# Editing a minibinder against Bacteroidota aspartate-semialdehyde dehydrogenase

The target is aspartate-semialdehyde dehydrogenase from Bacteroidota.

Target sequence, possibly a single domain: MVVSTYQSVTGTGKAAVDQLNAEIENTVKGMDNISVKKVYPYEIFKNALPQCDVFDESDYTKEELKLMREPLKIMGDDAFQLTATAVRVPVQGGHSESVNIEFENDFELDEVKKILSETPGVIVQDDVANQIYPMPLYSEGKDEVFVGRIRRDPSQPNTLNCWIVADNLRKGAATNTIQIAEYLVKKGWA

Starting binder sequence: SLRPYLFAIFLIHFDFDQATVEQLKELLEGLKEIAKELKELGSSEKIEKIRNIIRRILDVIEEEAEDMEDAEEVFELIEEIREILN

Predicted complex (target, then binder):
């Protein structure tokens, strides 16, 4: 599984939100950002920082290591492999993820969409003809997790691409995983 | 034969160290409801794995709440959920 995250400044805290807001204000006024108090090593407005939390000796961040390790421990599946790149973006409404998932067995796209749409706490927003897809601007303050852009990856067999968005400070960001697992067990599919 | 890999990635969205007491209480109320539902589903290896996920989340919340003001209800909810899971 390959994950790229696009993470809200709220994940760092108030000082990061203040940095972003100050940078926006200065930019609108035609001022530079040299004197803005920074919690990030660079400006975050108009930027993307491929760093969430600190690096260790592996050249991965602690956030990326958490992304790679926590699902393995939780699943107890030694065959499960995940790699991640965590990116900080100038967003306040939640975290977003680009996810590439390889399944052992083939799947039906309509069945995956049905399972997700029937899972409590998960909303499918997926209609590309009408530009319907999840966005952090519209997930802010909501408990639900939003999934869209659900389509096959043509570069390899049994592989799915999707986009996932949730408010990183609302309960659904933690509970949706458990609700999906519970749903699958209730249906006898897990 | 659908594998439930999707649920593992949703766990990584919540920032426990940035949550307020009220946000932690809302998360714990949600976990309490799930714990009650799991109790009704019985006992299996898969159900026990889900219970252990909840226990792990409780440990993280407890650690984050140790230095928070007015967190008494957080600790009370944690213990209540632990009793439901046992």
């Amino acid at each position: 599984m390959v994950v790229s995250t696009y993470q809200s400044v709220t994940g760092t805290g108030k000082a990061a939100v203040d940095q972003l807001n100050a940078e926006i204000e200065n930019t609108v006024k035609g001022m530079d950002n040299i004197s803005v108090k920074k919690v990030y090593p660079y400006e975050i407005f108009k930027n993307a920082l491929p760093q969430c939390d600190v690096f260790d000796e592996s050249d991965y961040t602690k956030e990326e290591l958490k992304l790679m390790r926590e699902p393995l421990k939780i699943m107890g599946d030694d065959a499960f492999q995940l790699t991640a790149t965590a990116v900080r973006v100038p967003v306040q409404g939640g975290h977003s993820e680009s996810v590439n998932i390889e399944f052992e067995n083939d799947f039906e796209l309509d069945e995956v969409k049905k399972i997700l749409s029937e899972t409590p706490g998960v909303i499918v927003q997926d209609d590309v003809a009408n530009q319907i897809y999840p966005m952090p601007l519209y997930s802010e303050g909501k408990d639900e997790v939003f999934v869209g852009r659900i389509r096959r990856d043509p570069s390899q067999p049994n592989t799915l691409n999707c986009w996932i968005v949730a408010d990183n400070l609302r309960k659904g960001a933690a509970t949706n995983t458990i609700q999906i697992a519970e749903y699958l067990v209730k249906k006898g599919w897990a | 034969s659908l594998r439930p890999y999707l649920f593992a990635i949703f766990l990584i969205h919540f920032d426990f160290d940035q949550a307020t007491v009220e946000q932690l209480k809302e998360l714990l109320e949600g976990l309490k409801e799930i714990a009650k539902e799991l109790k009704e589903l019985g006992s299996s290896e898969k159900i026990e794995k889900i219970r252990n996920i909840i226990r792990r989340i409780l440990d993280v919340i407890e650690e984050e709440a140790e230095d928070m003001e007015d967190a008494e209800e957080v600790f009370e909810l944690i213990e209540e959920i632990r009793e439901i899971l046992n």

All structures here are computer models, and every effect on binding is predicted from them rather than measured.

## Design 1: L41K/R51K

L41K/R51K is predicted to be tolerated, with no real gain. On binder helix 2, L41 rests against target K186, whereas the new lysine only grazes target V185. Position 51, on helix 3, has no consistent partner as either arginine or lysine, so little seems to be at stake. The starting binder remains the template, meaning the best design so far, on which the next edits are made.

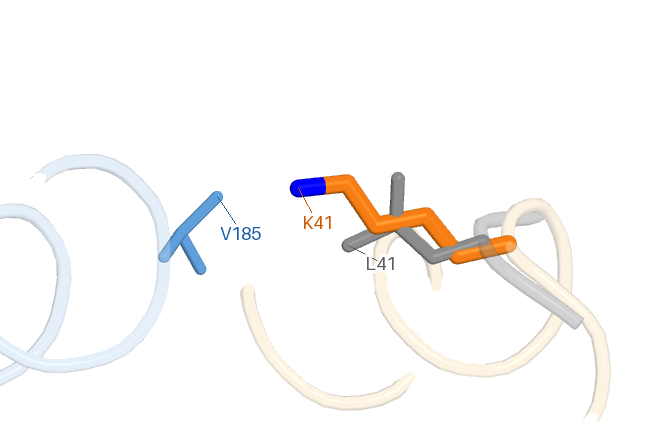
L41K near target V185, with the old binder overlaid on the new pose (old side chain gray, new one orange, target residues blue). Here and below, any dashes link polar atoms that lie close in one sampled model; the text counts only contacts that most of the models share.

## Design 2: S1D/F14D

The calculation disfavors S1D/F14D. In the template, S1 merely brushes target N105, while F14, in the loop after helix 1, lies against target A173 and A174. The variant cannot be placed reliably. Putting a charge against those small nonpolar residues is a plausible cost, though the two edits are not separated.

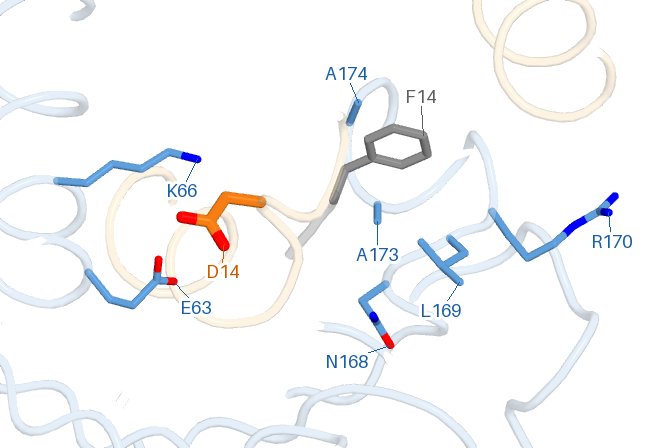
F14D overlaid on the earlier pose, near target L169, A173 and A174.

## Design 3: L11E

L11E leaves predicted binding about the same, so the template stays. The helix 1 leucine contacts target I74. Glutamate gives that up and sits near the like-charged target E70, but makes a backbone hydrogen bond with target T177, which may offset the penalty.

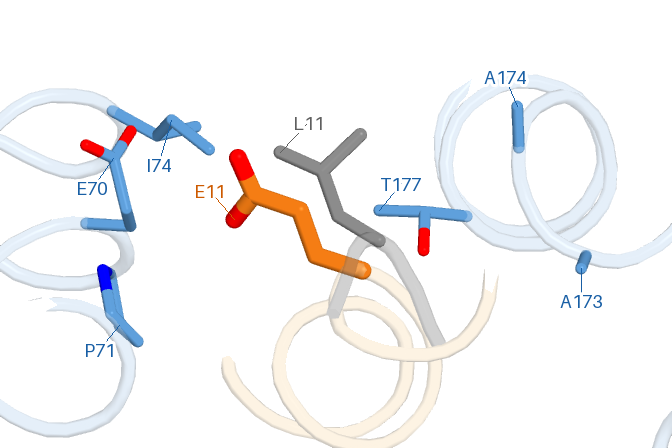
L11E with target E70, I74 and T177.

## Design 4: Q18I/K49M

Q18I/K49M is predicted to weaken binding. The binder's loop residue Q18 originally touches target G11, and K49 on helix 3 has no regular partner. Both edits replace polar side chains with hydrophobic ones, but without a trustworthy model of the variant complex, the cause is unresolved.

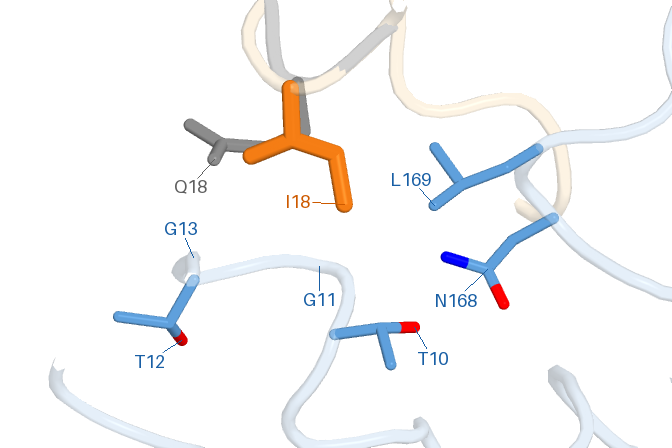
Q18I overlaid on the earlier pose, near target G11, T12 and L169.

## Design 5: F14L/I50W

F14L/I50W is predicted to be tolerated but brings no advantage, and is not kept. Leucine preserves the contacts of F14 with target A173 and A174 and adds T177, suggesting that a ring is unnecessary here. On helix 3, I50 meets target V185, while tryptophan instead reaches target L184, W189 and A190 and hydrogen-bonds to the W189 backbone. A broader footprint does not automatically help.

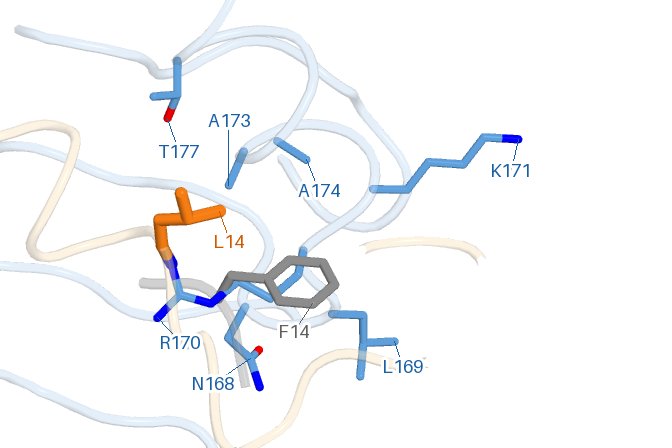
F14L with target A173, A174 and T177.

## Design 6: E37D

The calculation is indifferent to E37D, and the template keeps E37. This helix 2 glutamate presses against target E182, acid against acid. The shorter aspartate withdraws from direct contact but stays nearby, so the repulsion probably persists.

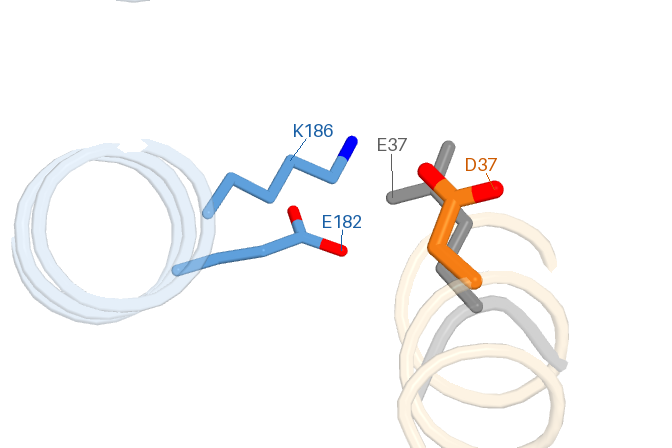
E37D with target E182 and K186.

## Design 7: F14E

F14E is predicted to be damaging. An acid replaces the ring that covers target A173 and A174, and no dependable bound arrangement emerges. Together with the aspartate and leucine designs, this single edit suggests that binder position 14 needs a nonpolar side chain.

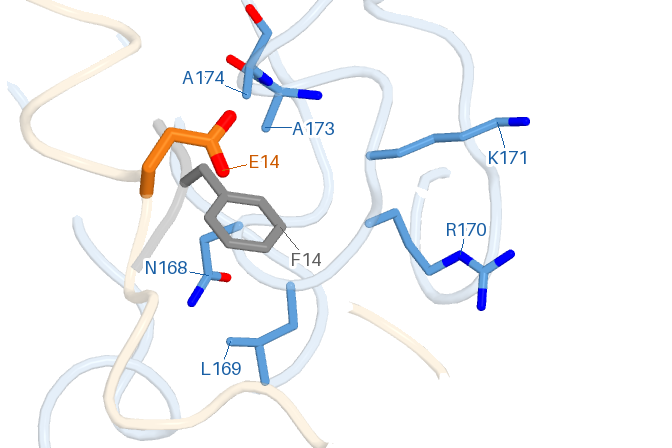
F14E overlaid on the earlier pose, near target K171, A173 and A174.

## Design 8: I9N

I9N is predicted to destabilize the complex. From helix 1, I9 contacts M1 and I164 on the target's strands. The variant's placement is uncertain, but an amide on this hydrophobic surface would probably shed water without finding replacement hydrogen bonds.

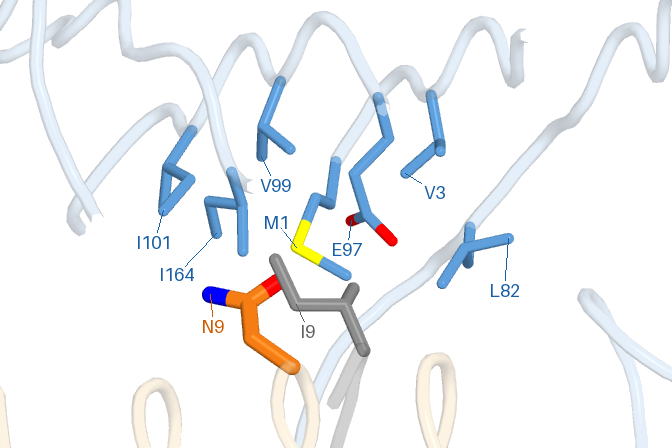
I9N with target M1, I101 and I164.

## Design 9: R3I/K49E

R3I/K49E comes out neutral in the calculation and is not carried forward. R3 on helix 1 has no lasting contact, whereas isoleucine finds target L184. Binder position 49 stays unengaged. Losses elsewhere, including binder L2 against target I115, may cancel the gain.

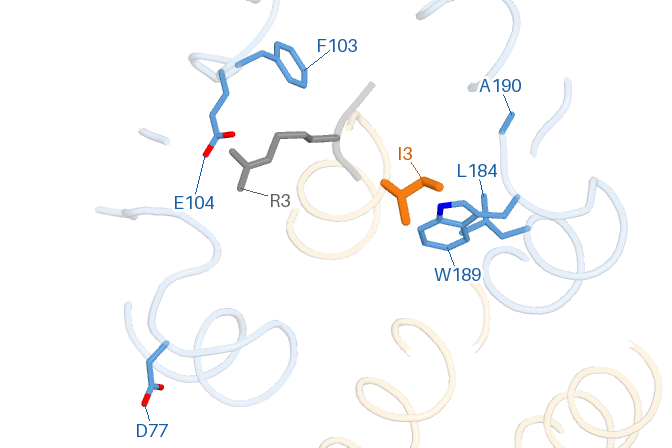
R3I with target L184, W189 and A190.

## Design 10: E33K/E64Y

E33K/E64Y is predicted to strengthen binding and becomes the template. Neither glutamate has a steady partner beforehand. K33 on helix 2 now forms a salt bridge with target E182, and Y64 on helix 3 leans on target E70 and hydrogen-bonds to it. Each edit swaps a negative charge for a group that complements a target acid, so either or both could be responsible.

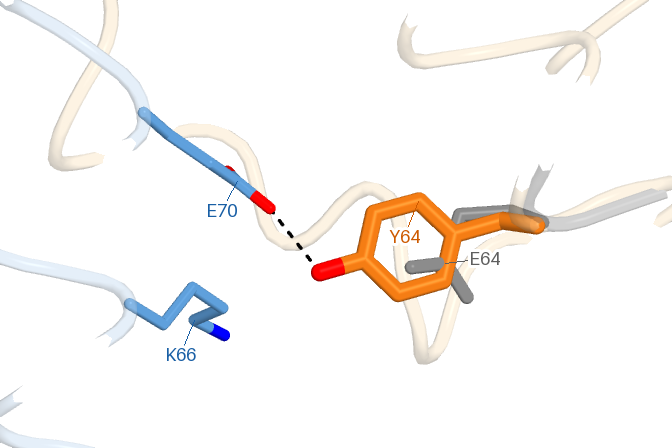
E64Y near target K66 and E70, with the old binder overlaid on the new pose.

## Design 11: R3F/F14L

The calculation favors R3F/F14L, and both edits join the template. In the previous template's model, R3 lies along target I115, Y183 and L184. Phenylalanine keeps the latter two and picks up target W189, a setting that should suit an aromatic ring. At binder position 14, contact shifts from target A173 and A174 to T177. F14L brings no gain in design 5, which hints that F3 matters more, but neither edit is tested alone.

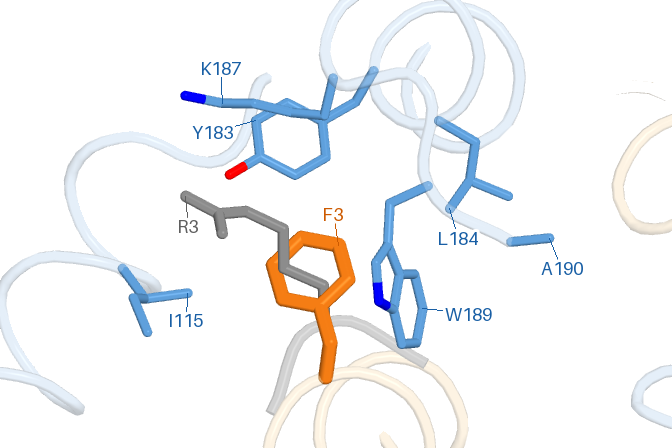
R3F with target Y183, L184 and W189.

## Design 12: L2I

L2I is predicted to be advantageous and is adopted. At the start of helix 1, leucine touches target F103 and F107, while isoleucine retains only F103. Nearby, however, binder F3 gains target K187 and G188, and binder F7 gains target W189. The β-branched side chain may let the helix settle better against the target's C-terminal end.

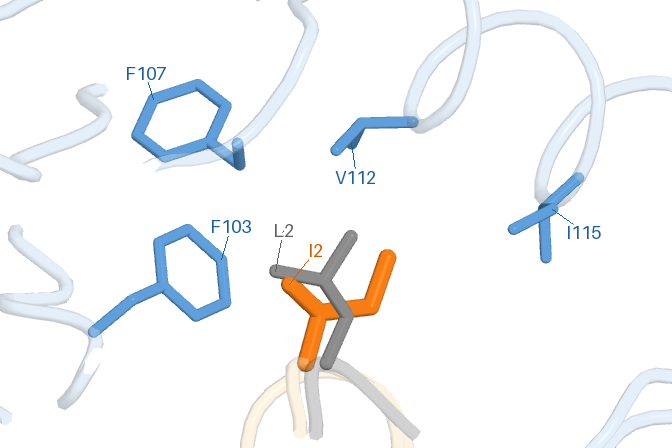
L2I with target F103, F107 and I115.

## Design 13: L41K

L41K is predicted to stabilize the complex, and the template takes it up. L41 has no persistent contact at this stage, and lysine only skims target E182. Elsewhere, binder D15 gains target L169 and binder E26 gains target K171. Charge attraction may help, although so faint a contact explains little. The same edit is neutral alongside R51K in design 1, so its value seems to depend on the surrounding sequence.

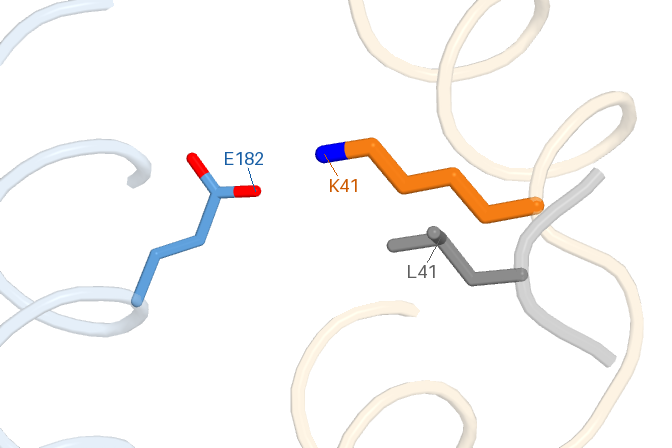
L41K with target E182.

## Design 14: I2L

The reversion I2L is disfavored by the calculation, so I2 stays. Leucine recovers target F107 alongside F103, but binder K49 loses target V185, W189 and A190. As in design 12, position 2 appears to matter through the seating of the whole binder more than through its own contacts.

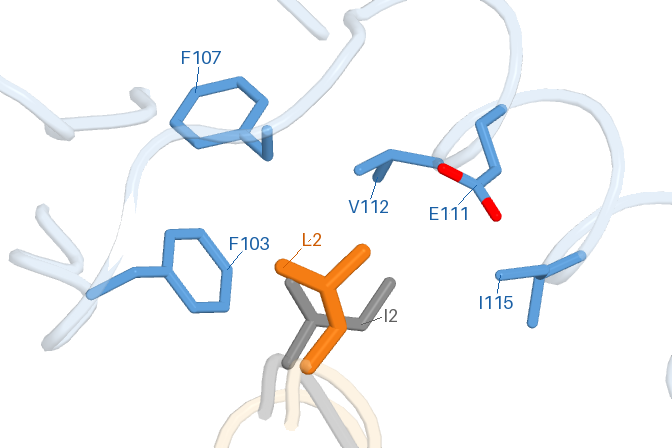
I2L with target F103, F107 and V112.

## Design 15: I50F/I54R

I50F/I54R is predicted to weaken binding greatly. In the template's helix 3, I50 fits against target A181 and E182, and I54 against target I178. Neither replacement holds a contact with that target helix. The arginine may be a poor match for nonpolar I178. Bulk alone is a doubtful explanation at position 50, since tryptophan is tolerated in design 5, and the blame cannot be assigned to one edit.

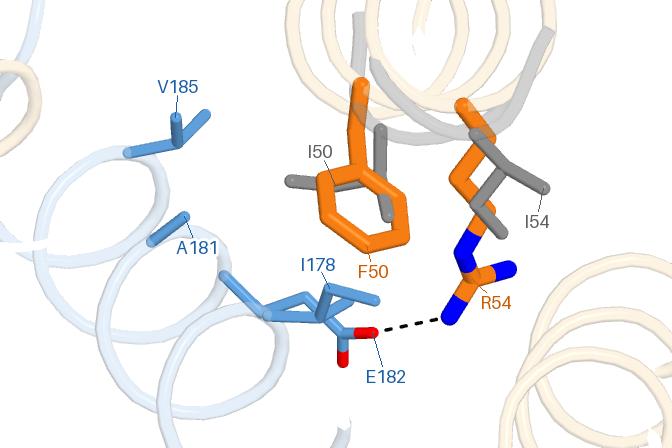
I50F/I54R with target I178, A181, E182 and V185.

## Design 16: F3R/H13S

The calculation strongly disfavors F3R/H13S. Arginine retains target I115, L184 and K187 but loses the ring's contacts with G188 and W189. At the other end of helix 1, serine preserves the hydrogen bond from H13 to target E97 but no longer covers target I164, V165 and A166. Lost packing at either site could explain the drop, and keeping the hydrogen bond does not prevent it.

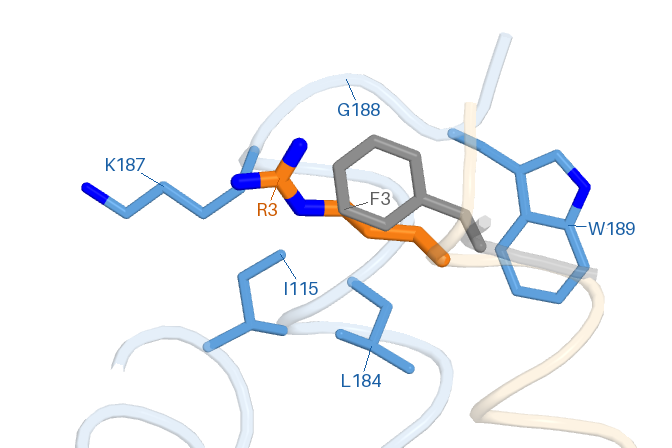
F3R with target I115, L184, G188 and W189.

## Design 17: Y5W

Y5W is predicted to be severely damaging. On helix 1, Y5 nestles among target F80, I101 and F103. Tryptophan keeps these and adds target M1, so the local contacts do not explain the result. The larger ring may displace the binder, since its I12, D15 and L27 lose target V3, L169 and K171, respectively.

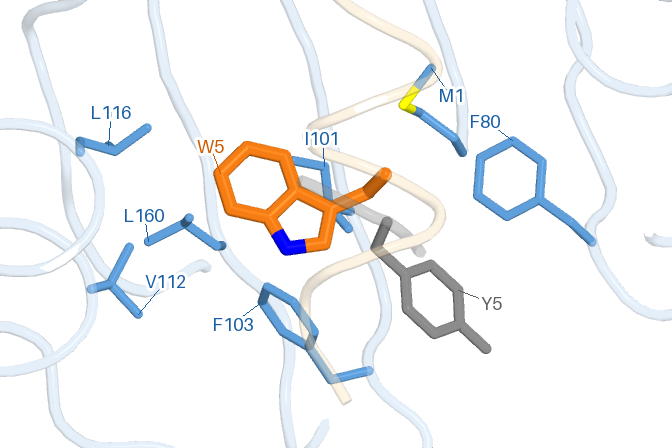
Y5W with target M1, F80, I101 and F103.

## Design 18: L11R/D17E

L11R/D17E is predicted to destabilize the complex substantially. Binder L11 sits against target P71, I74 and M75, of which arginine keeps only P71. In the binder's loop, D17E trades a salt bridge with target K66 for one with R88 and remains near target E63. A long cation in a hydrophobic patch is a reasonable suspect, but L11E is tolerated on the starting binder, so charge alone is an incomplete explanation, and D17E may contribute.

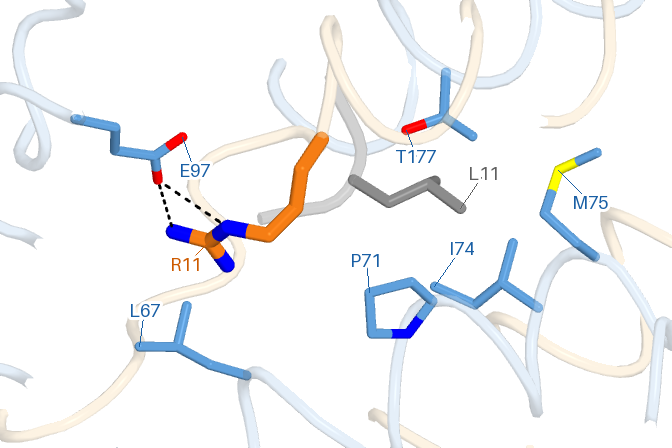
L11R with target P71, I74 and M75.

## The resulting binder

The best design is design 13, which carries L2I/R3F/F14L/E33K/L41K/E64Y and is strongly favored over the start by the calculation.

Final sequence: SIFPYLFAIFLIHLDFDQATVEQLKELLEGLKKIAKELKEKGSSEKIEKIRNIIRRILDVIEEYAEDMEDAEEVFELIEEIREILN

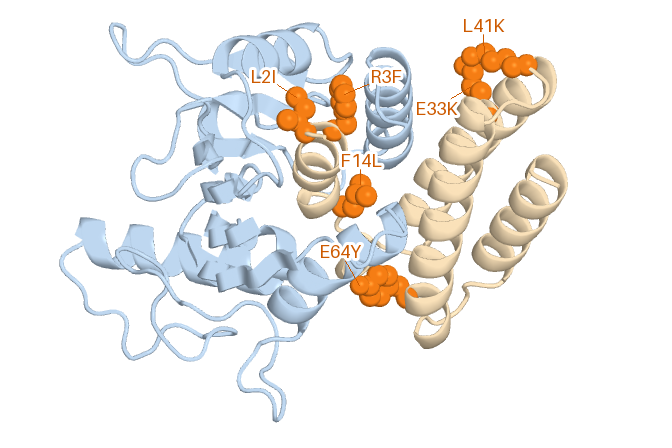
The whole final complex, with the target pale blue, the binder pale orange and side chains that differ from the start as orange spheres.

## What this target wants

The predictions favor a largely hydrophobic helix 1 as the core of the interface. That means isoleucine at 2, phenylalanine at 3 by target L184 and W189, tyrosine at 5 by target F80 and F103, and a nonpolar residue at 9. Binder F7, F10, L11 and H13 extend this surface, with H13 also hydrogen-bonding to target E97, although F7 and F10 are untested. Loop position 14 suits leucine or phenylalanine.

Around that core, the favored binder keeps I50 and I54 against the target helix bearing I178 and A181, and offers Y64 to target E70. It also has lysines at 33 and 41, which may complement target E182, though neither holds a steady contact in the final model.

The predictions argue against an acid at 14, asparagine at 9, tryptophan at 5 and a return to leucine at 2. They also strongly disfavor the paired edits that strip packing from 3 and 13 or from 50 and 54, as well as L11R/D17E.